# Antibody variants against a Listeria fibronectin type III domain

The target is a fibronectin type III domain-containing protein from Listeria, and the sequence used may represent just one domain of it. The binding site spans several β-strands and their adjoining loops, and mixes hydrophobic, polar and charged residues. The binder is an antibody Fv.

Target sequence: MATTTTKVYDIKFNGNIVTTYQKSGSYKIDNLAPDTNYQIQVRTRTKTVDDTEPANPKITFSGVSEWTAPINVKTQESAVALA

Starting binder: VH: QVQLVQSGAEVKKPGSSVKVSCKASGGTSNIAANGWVRQAPGQGLEWVGSVNSLFGLPNYARKFQGRVTITADKSSNIAYMELTSLRFEDTAVYYCARPDDDNSIYLFGFGGSESTVWGQGTTVTVSS VL: QSALTQPPSASGSPGQSVTISCTGTYNDIGAIDDVSWYQQHAGKVPKLMIFEDNKRPSGVPDRFSGSKSGNTASLTVSGLQAEDEADYYCSSEGNDDDEEVFGGGTKLTVL

Modelled complex:
């Protein structure tokens, strides 16, 4: 196998880029205030791995998409709301 | 606290398709990835894939690439797993799962979650 | 065949400690990362016992502990009790493949 492609992601949180080239495994944004609105946007990039020389793989990135429209998300209320 | 309720058992013929639903209720919307895990009779757990419920960004195990579609509808809080070209070895209980963490927003996967909620399971039997 | 190798069985007497290993076995999985451990009693849904390698969810007894060294994670169950008899699965995130993987499972018998 010489060349593979996958998607990686950039994430914008309240207008600020908080991660780039994020793989789609696990990603969380924690330590947030309760009962609070936040805005999230994402865009994709294409990661290409050329493994023709396995000891020296070449990695390139391309195909940066536009950012999604912002989506508002609201954290749960404080621990009282869990009852 | 979120609860996950899955659609009922299905009996399917080889070569057909099944679509299992998983509705989240009771909790409020931290954005969470919806994961799918199956367990064949007498076998271990096997990850099928996941989807980000906000942006609909799926991730599939290689074994299922091309046969599985995992989607989520944020407006209804329902996630779906559709498996096509069914084979006898697809007979299994299919579980949905997601994190249930109050102070976090999960965009991908549910690894590293402090709390994971599982649906009750949906038995899919592939029989001629 | 799982990308994470667990022993198929383990056993101990009440009050003893048992350690279950979980080792990555494929090059394309890379190092194991964000290891979780799940307990499953017969006919029940899995229950999270350990997350982020060594952290316990609320309500999980502290006799369950996790550790990770190199490409091997371990679940240790001390002070074994009869109700600990169950199947145990590790899981890990893959490196660049964005996959979650489960181990093949270990049947723990309390003698």
């Amino acid at each position: 196998m010489a060349t593979t492609t996958t998607k990686v992601y950039d994430i914008k949180f309240n207008g600020n880029i908080v991660t780039t080239y994020q793989k789609s495994g696990s990603y969380k944004i924690d330590n947030l205030a309760p009962d609070t609105n936040y805005q999230i946007q994402v865009r994709t990039r294409t990661k290409t791995v050329d493994d023709t020389e396995p000891a020296n793989p070449k990695i390139t990135f391309s195909g940066v998409s536009e950012w999604t429209a912002p989506i508002n998300v609201k954290t749960q209320e404080s621990a009282v709301a869990l009852a | 606290q979120v609860q996950l309720v899955q659609s009922g058992a299905e009996v399917k013929k080889p070569g057909s398709s099944v679509k299992v639903s998983c509705k989240a209720s009771g909790g409020t919307s931290n954005i969470a990835a919806n994961g799918w895990v199956r367990q064949a009779p007498g076998q271990g757990l096997e990850w099928v894939g996941s989807v980000n419920s906000l942006f609909g960004l799926p991730n599939y195990a290689r074994k299922f690439q091309g046969r599985v579609t995992i989607t989520a509808d944020k407006s209804s809080n329902i996630a779906y797993m559709e498996l096509t070209s069914l084979r006898f070895e697809d007979t299994a209980v299919y579980y949905c799962a997601r994190p249930d963490d109050d102070n976090s927003i999960y965009l991908f996967g549910f690894g590293g979650s402090e709390s994971t909620v599982w649906g009750q399971g949906t038995t899919v039997t592939v029989s001629s | 065949q799982s990308a994470l190798t667990q022993p198929p069985s383990a056993s101990g007497s009440p009050g003893q400690s048992v350690t279950i290993s979980c080792t990555g076995t494929y090059n394309d999985i890379g190092a194991i990362d964000d290891v979780s451990w799940y307990q499953q009693h017969a006919g029940k849904v899995p229950k999270l016992m350990i997350f982020e390698d060594n952290k316990r969810p609320s309500g999980v007894p502290d006799r369950f502990s996790g550790s990770k060294s190199g490409n091997t994670a371990s679940l240790t169950v001390s002070g074994l009790q009869a109700e600990d008899e169950a199947d145990y699965y590790c899981s890990s995130e893959g490196n660049d493949d964005d996959e979650e993987v489960f181990g093949g499972g270990t049947k723990l018998t309390v003698l």

Heavy- and light-chain residues carry the prefixes H: and L:, and target residues have none. Numbering runs sequentially along each chain, without an antibody numbering scheme. All structures and binding changes are computed predictions, not measurements. Each design is built on and compared with the reference, the best design so far, which is initially the starting binder.

## CDR-H2 and the rim of the site

H:F55V/H:G112D is predicted to be tolerated, and the reference is unchanged. The phenylalanine covers I40, V42 and I71, whereas the smaller valine reaches only V42. H:D112 grazes S26 where the glycine grazed K28, and H:S104 now hydrogen-bonds to D30. A smaller hydrophobic residue appears acceptable at H:55, although the new hydrogen bond may mask a cost.

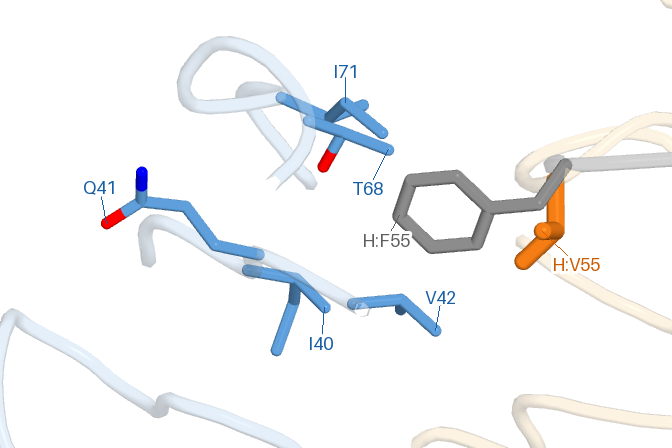
H:F55V beside I40, V42 and I71, with the old side chain in gray, the new one in orange and target residues in blue. These views use one predicted model apiece and draw its polar contacts as dashes; only those that persist from model to model count as bonds in the text.

H:G111E/L:G94F performs about as well as the reference in silico and is not kept. The glutamate gives up the glycine's backbone hydrogen bond to S26, and L:F94 only brushes K23 from a position that had no stable contact. L:D98 loses its hydrogen bond to S24, while H:N59 settles against S24 and L:E93 against G25. These gains and losses may simply cancel.

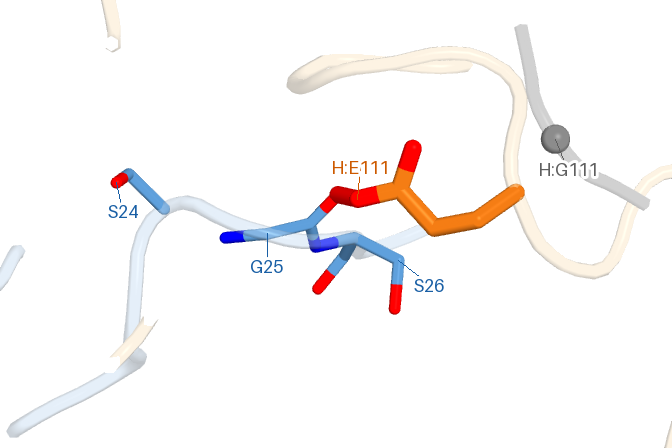
H:G111E with S24, G25 and S26.

H:N59T/H:S104N is predicted to weaken binding. In the reference, H:N59 lies at the fringe of S24 and H:S104 rests against D30. The variant cannot be placed reliably on the target, so its contacts offer no explanation.

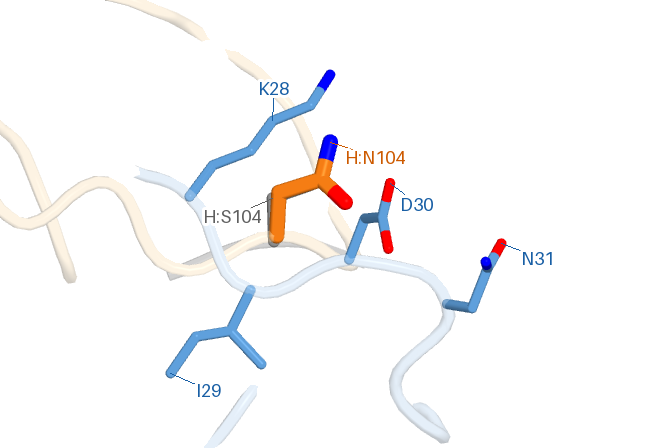
H:S104N with K28, I29, D30 and N31.

H:N30L/H:S104L underperforms in silico. H:N30 originally skims K74, T75 and Q76, and the variant's binding mode is again uncertain. Both designs that enlarge H:S104 fare worse, which suggests a preference for a small residue beside D30, though each also carries another swap.

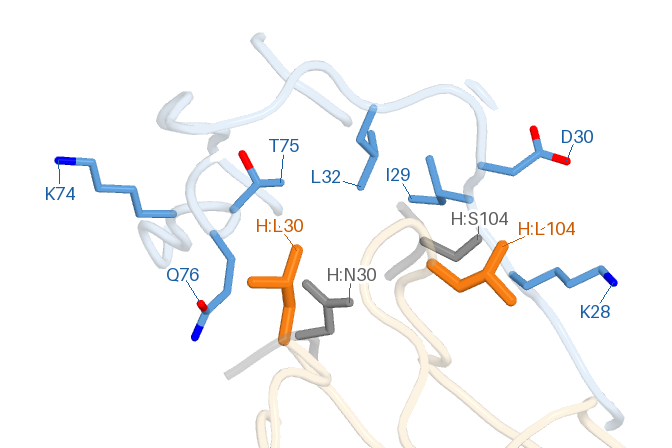
H:S104L and H:N30L with target residues including D30, K74, T75 and Q76.

For H:I31G/H:L57P, predicted binding is essentially unchanged, and the reference stays. The swaps remove the hydrophobic contacts of H:I31 with V73 and H:L57 with Y9. The binder shifts, drawing H:I105 off I40, bringing H:F108 onto G25 and forming salt bridges from H:E114 to K28 and L:D33 to K23. The new ion pairs plausibly offset the lost packing.

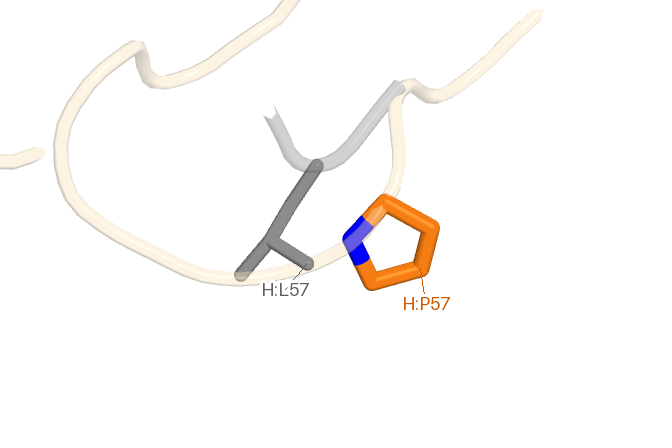
H:L57P with the old binder superimposed on the new pose and no target residue near enough to draw.

## The CDR-H3 strand and the hydrophobic patch

H:L57I/H:L107I is predicted to strengthen binding and becomes the reference. H:I57 keeps the leucine's contact with Y9. H:I107 retains the backbone pairing with Y27 and the packing against Y27 and I40, but exchanges I11 for I29. H:S104 also gains a hydrogen bond to D30. Because β-branched residues favor extended backbones, isoleucine may suit this strand-like part of CDR-H3, but the two swaps cannot be separated.

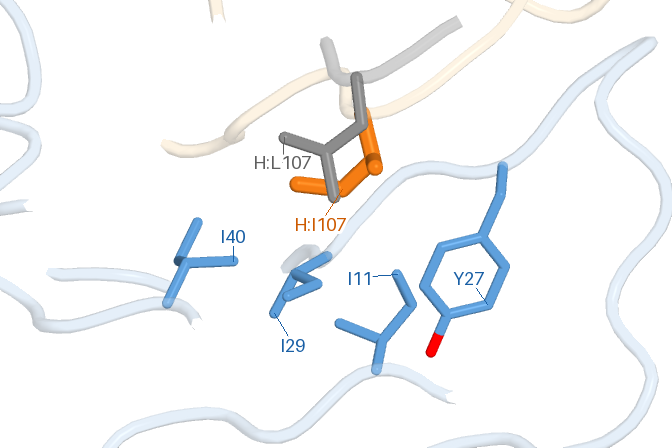
H:L107I among I11, Y27, I29 and I40.

H:I105M/L:E93D is predicted to be severely damaging. H:I105 sits among L32, Y38, I40, V73 and T75. Methionine preserves the backbone pairing with I29 but loses Y38 and T75, and H:D102 comes away from Q76. L:D93 lies against G25, which the glutamate only skirted. The flexible, unbranched methionine probably fills the pocket less well, although the light-chain swap may contribute.

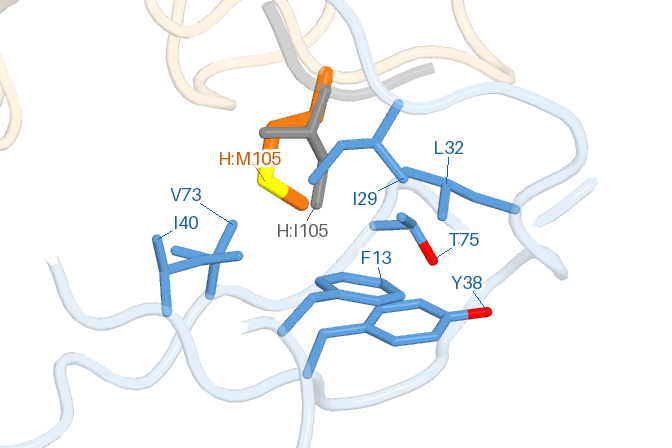
H:I105M surrounded by L32, Y38, I40, V73 and T75.

Binding is predicted to weaken with H:F108L/L:D97T. Leucine keeps the phenylalanine's neighbors, Y9, Q22, S24, S26 and Y27, and adds I11, but the backbone pairing with Y27 disappears. L:T97 barely reaches K23, against which the aspartate rested. The cost could come from losing the ring and its strand pairing, from removing an acid beside a lysine, or from both.

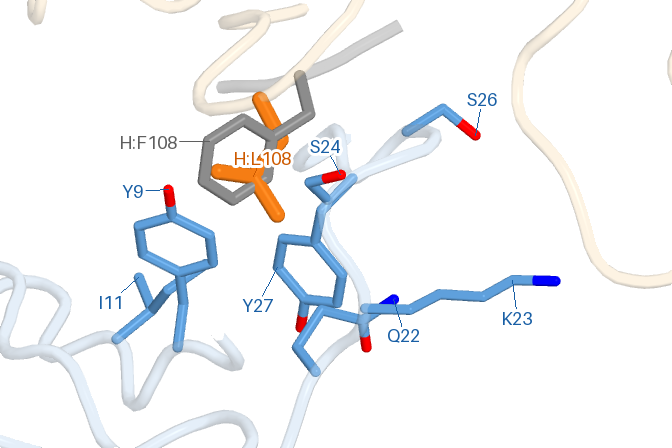
H:F108L with Y9, I11, Q22, S24 and Y27.

H:F55L/H:I107Y underperforms by a wide margin in silico. In the reference, both positions contact I40, with H:F55 also covering V42 and I71, and H:I107 covering Y27 and I29. No dependable pose emerges for the variant. Since the earlier design with valine at H:55 is tolerated, the likelier cause is a bulky tyrosine crowding the space at H:107.

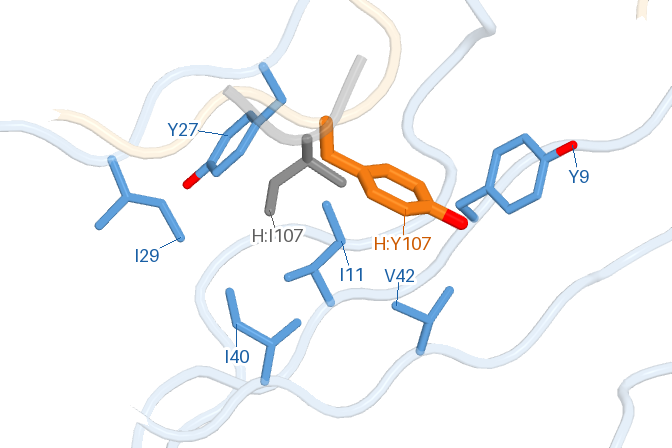
H:I107Y with Y27, I29, I40 and V42.

## CDR-H3 and the loop around Q76

H:I31N/H:D102R is predicted to be advantageous and is carried forward as the reference. H:N31 has only glancing contact with V73 and K74, where the isoleucine lay against V73. H:R102 meets Q76 and S78, as the aspartate did. H:N103 gains a hydrogen bond to the L32 backbone, while H:L54 leaves I71 and H:I105 leaves I40. These contacts do not clearly explain the gain, though a positive charge may be more suitable near the acidic E77.

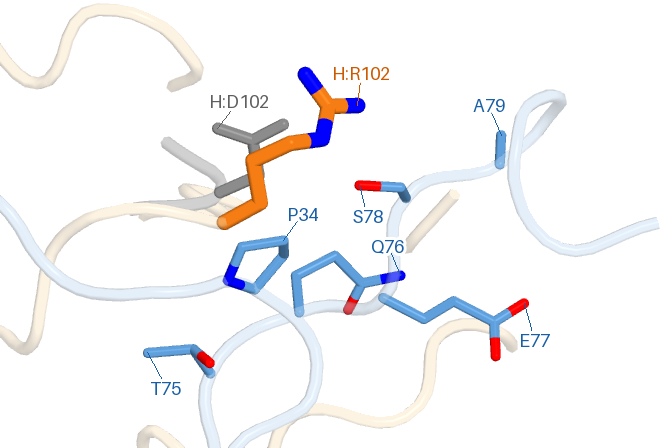
H:D102R beside Q76, E77 and S78.

A large loss in predicted binding follows H:D101H/H:N103H/H:G109I. H:H101 forms backbone hydrogen bonds with Q76, which the aspartate hardly reached, and H:H103 keeps the asparagine's bonds to N31 and L32 while adding contact with P34. H:I109, like the glycine, stays only loosely associated with G25 and S26. However, H:I107 loses I29, and H:F108 loses both Q22 and its backbone pairing with Y27. Replacing the flexible glycine may distort the neighboring strand, though no swap is tested alone.

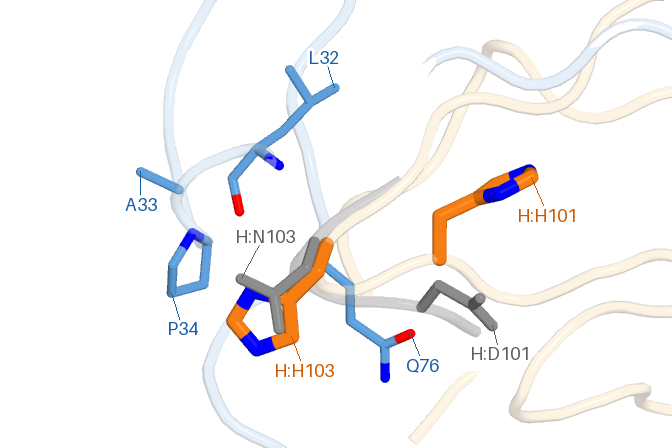
H:N103H and H:D101H with L32, A33, P34 and Q76.

H:F55R/H:D100N is predicted to weaken binding sharply. The arginine abandons I40, V42 and I71 and makes only faint contact with T44 and T68. H:N100 sits more closely against Q76 than the aspartate did, and H:L54 regains I71. A charged side chain is a poor match for this hydrophobic patch and is the more probable source of the loss.

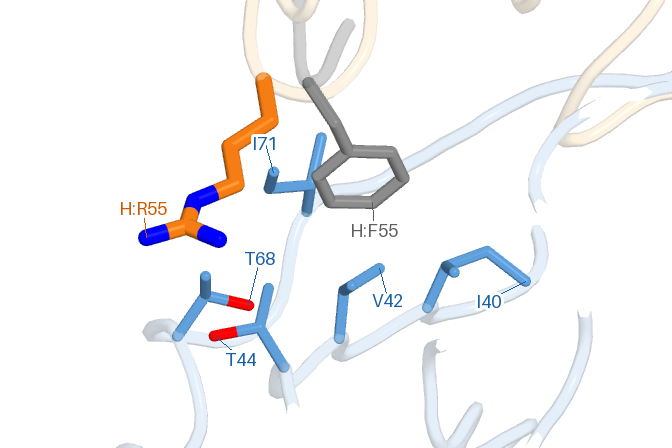
H:F55R with I40, V42, T44, T68 and I71.

In silico, H:D100Q/H:Y106F/L:N95L outperforms the reference and replaces it. The longer, neutral H:Q100 hydrogen-bonds to Q76, which the aspartate only grazed. H:F106 lies against K28 as the tyrosine did, and L:95 has no stable target contact before or after. In addition, H:I105 regains I40, H:N59 meets G25 and the H:G112 backbone hydrogen-bonds to K28. The Q76 bond is a plausible contributor, but the credit belongs to the swaps as a set.

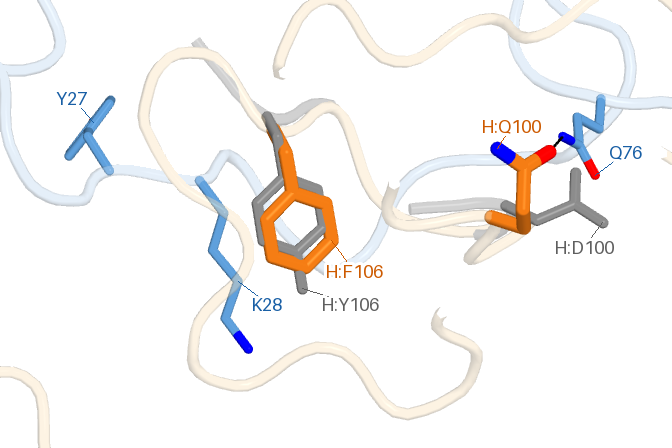
H:Y106F and H:D100Q with Y27, K28 and Q76.

## The light chain near S26

L:D34Y/L:E93D/L:G94T is predicted to be damaging. L:Y34 brushes K28 from a position that previously had no stable contact. L:D93 keeps the glutamate's hydrogen bond to S26 and adds one to its backbone, while L:94 stays off the target. Nearby, L:D96 loses its backbone hydrogen bond to K23.

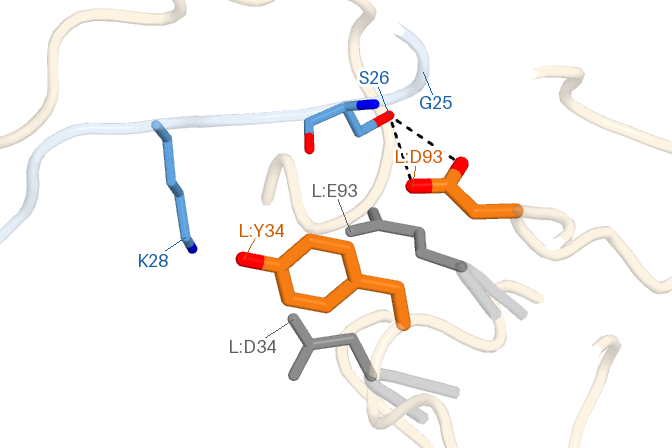
L:E93D and L:D34Y with G25, S26 and K28.

L:E93D/L:G94T alone is predicted to be tolerated and leaves the reference in place. The aspartate contacts and hydrogen-bonds to S26 as the glutamate does, and L:94 again stays clear of the target. This points to L:D34Y as the damaging swap in the preceding design, perhaps because it removes negative charge near K28. It also casts more suspicion on H:I105M in its earlier pairing with L:E93D, although that design has a different background.

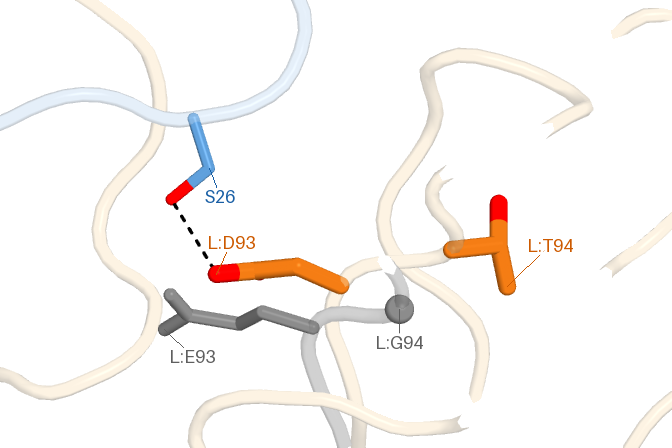
L:E93D and L:G94T with S26.

## The resulting interface

The best design overall carries H:I31N/H:L57I/H:D100Q/H:D102R/H:Y106F/H:L107I/L:N95L. It far outperforms the starting binder in silico, and its interface is predicted with confidence.

Final binder: VH: QVQLVQSGAEVKKPGSSVKVSCKASGGTSNNAANGWVRQAPGQGLEWVGSVNSLFGIPNYARKFQGRVTITADKSSNIAYMELTSLRFEDTAVYYCARPQDRNSIFIFGFGGSESTVWGQGTTVTVSS VL: QSALTQPPSASGSPGQSVTISCTGTYNDIGAIDDVSWYQQHAGKVPKLMIFEDNKRPSGVPDRFSGSKSGNTASLTVSGLQAEDEADYYCSSEGLDDDEEVFGGGTKLTVL

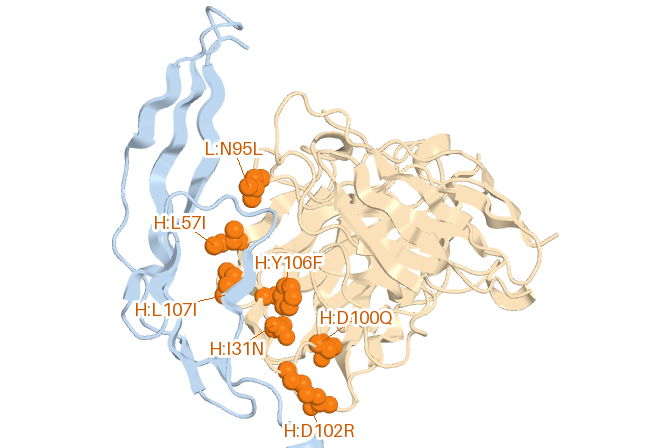
The whole final complex, with the target in pale blue, the binder in pale orange and side chains that differ from the start as orange spheres.

The predictions favor an extended CDR-H3 whose backbone pairs with the target from Y27 to L32, through H:N103, H:I105, H:I107 and H:F108. Isoleucine suits both H:105, among L32, Y38, I40, V73 and T75, and H:107, against Y27, I29 and I40. Phenylalanine is favored at H:108 beside Y9 and Y27, and an aromatic ring at H:106 lies along K28. CDR-H2 extends the hydrophobic cover, with H:L54 and H:F55 over the patch formed by I40, V42, I71 and V73, and H:I57 against Y9.

At the rim, the predictions favor polar partners: serine at H:104 for D30, glutamine at H:100 for Q76, and arginine at H:102, which hydrogen-bonds to the E77 backbone. Light-chain acids serve the other side, with L:E52 forming a salt bridge to K28, L:D96 to L:D98 lying near K23, and either glutamate or aspartate at L:93 bonding to S26.

The predictions argue against tyrosine at L:34 and, less directly because the swaps come in combination, against arginine at H:55, larger residues at H:104, methionine at H:105 and tyrosine at H:107. Above all, they disfavor changes that disrupt the backbone pairing of H:F108 with Y27, even when new contacts appear elsewhere.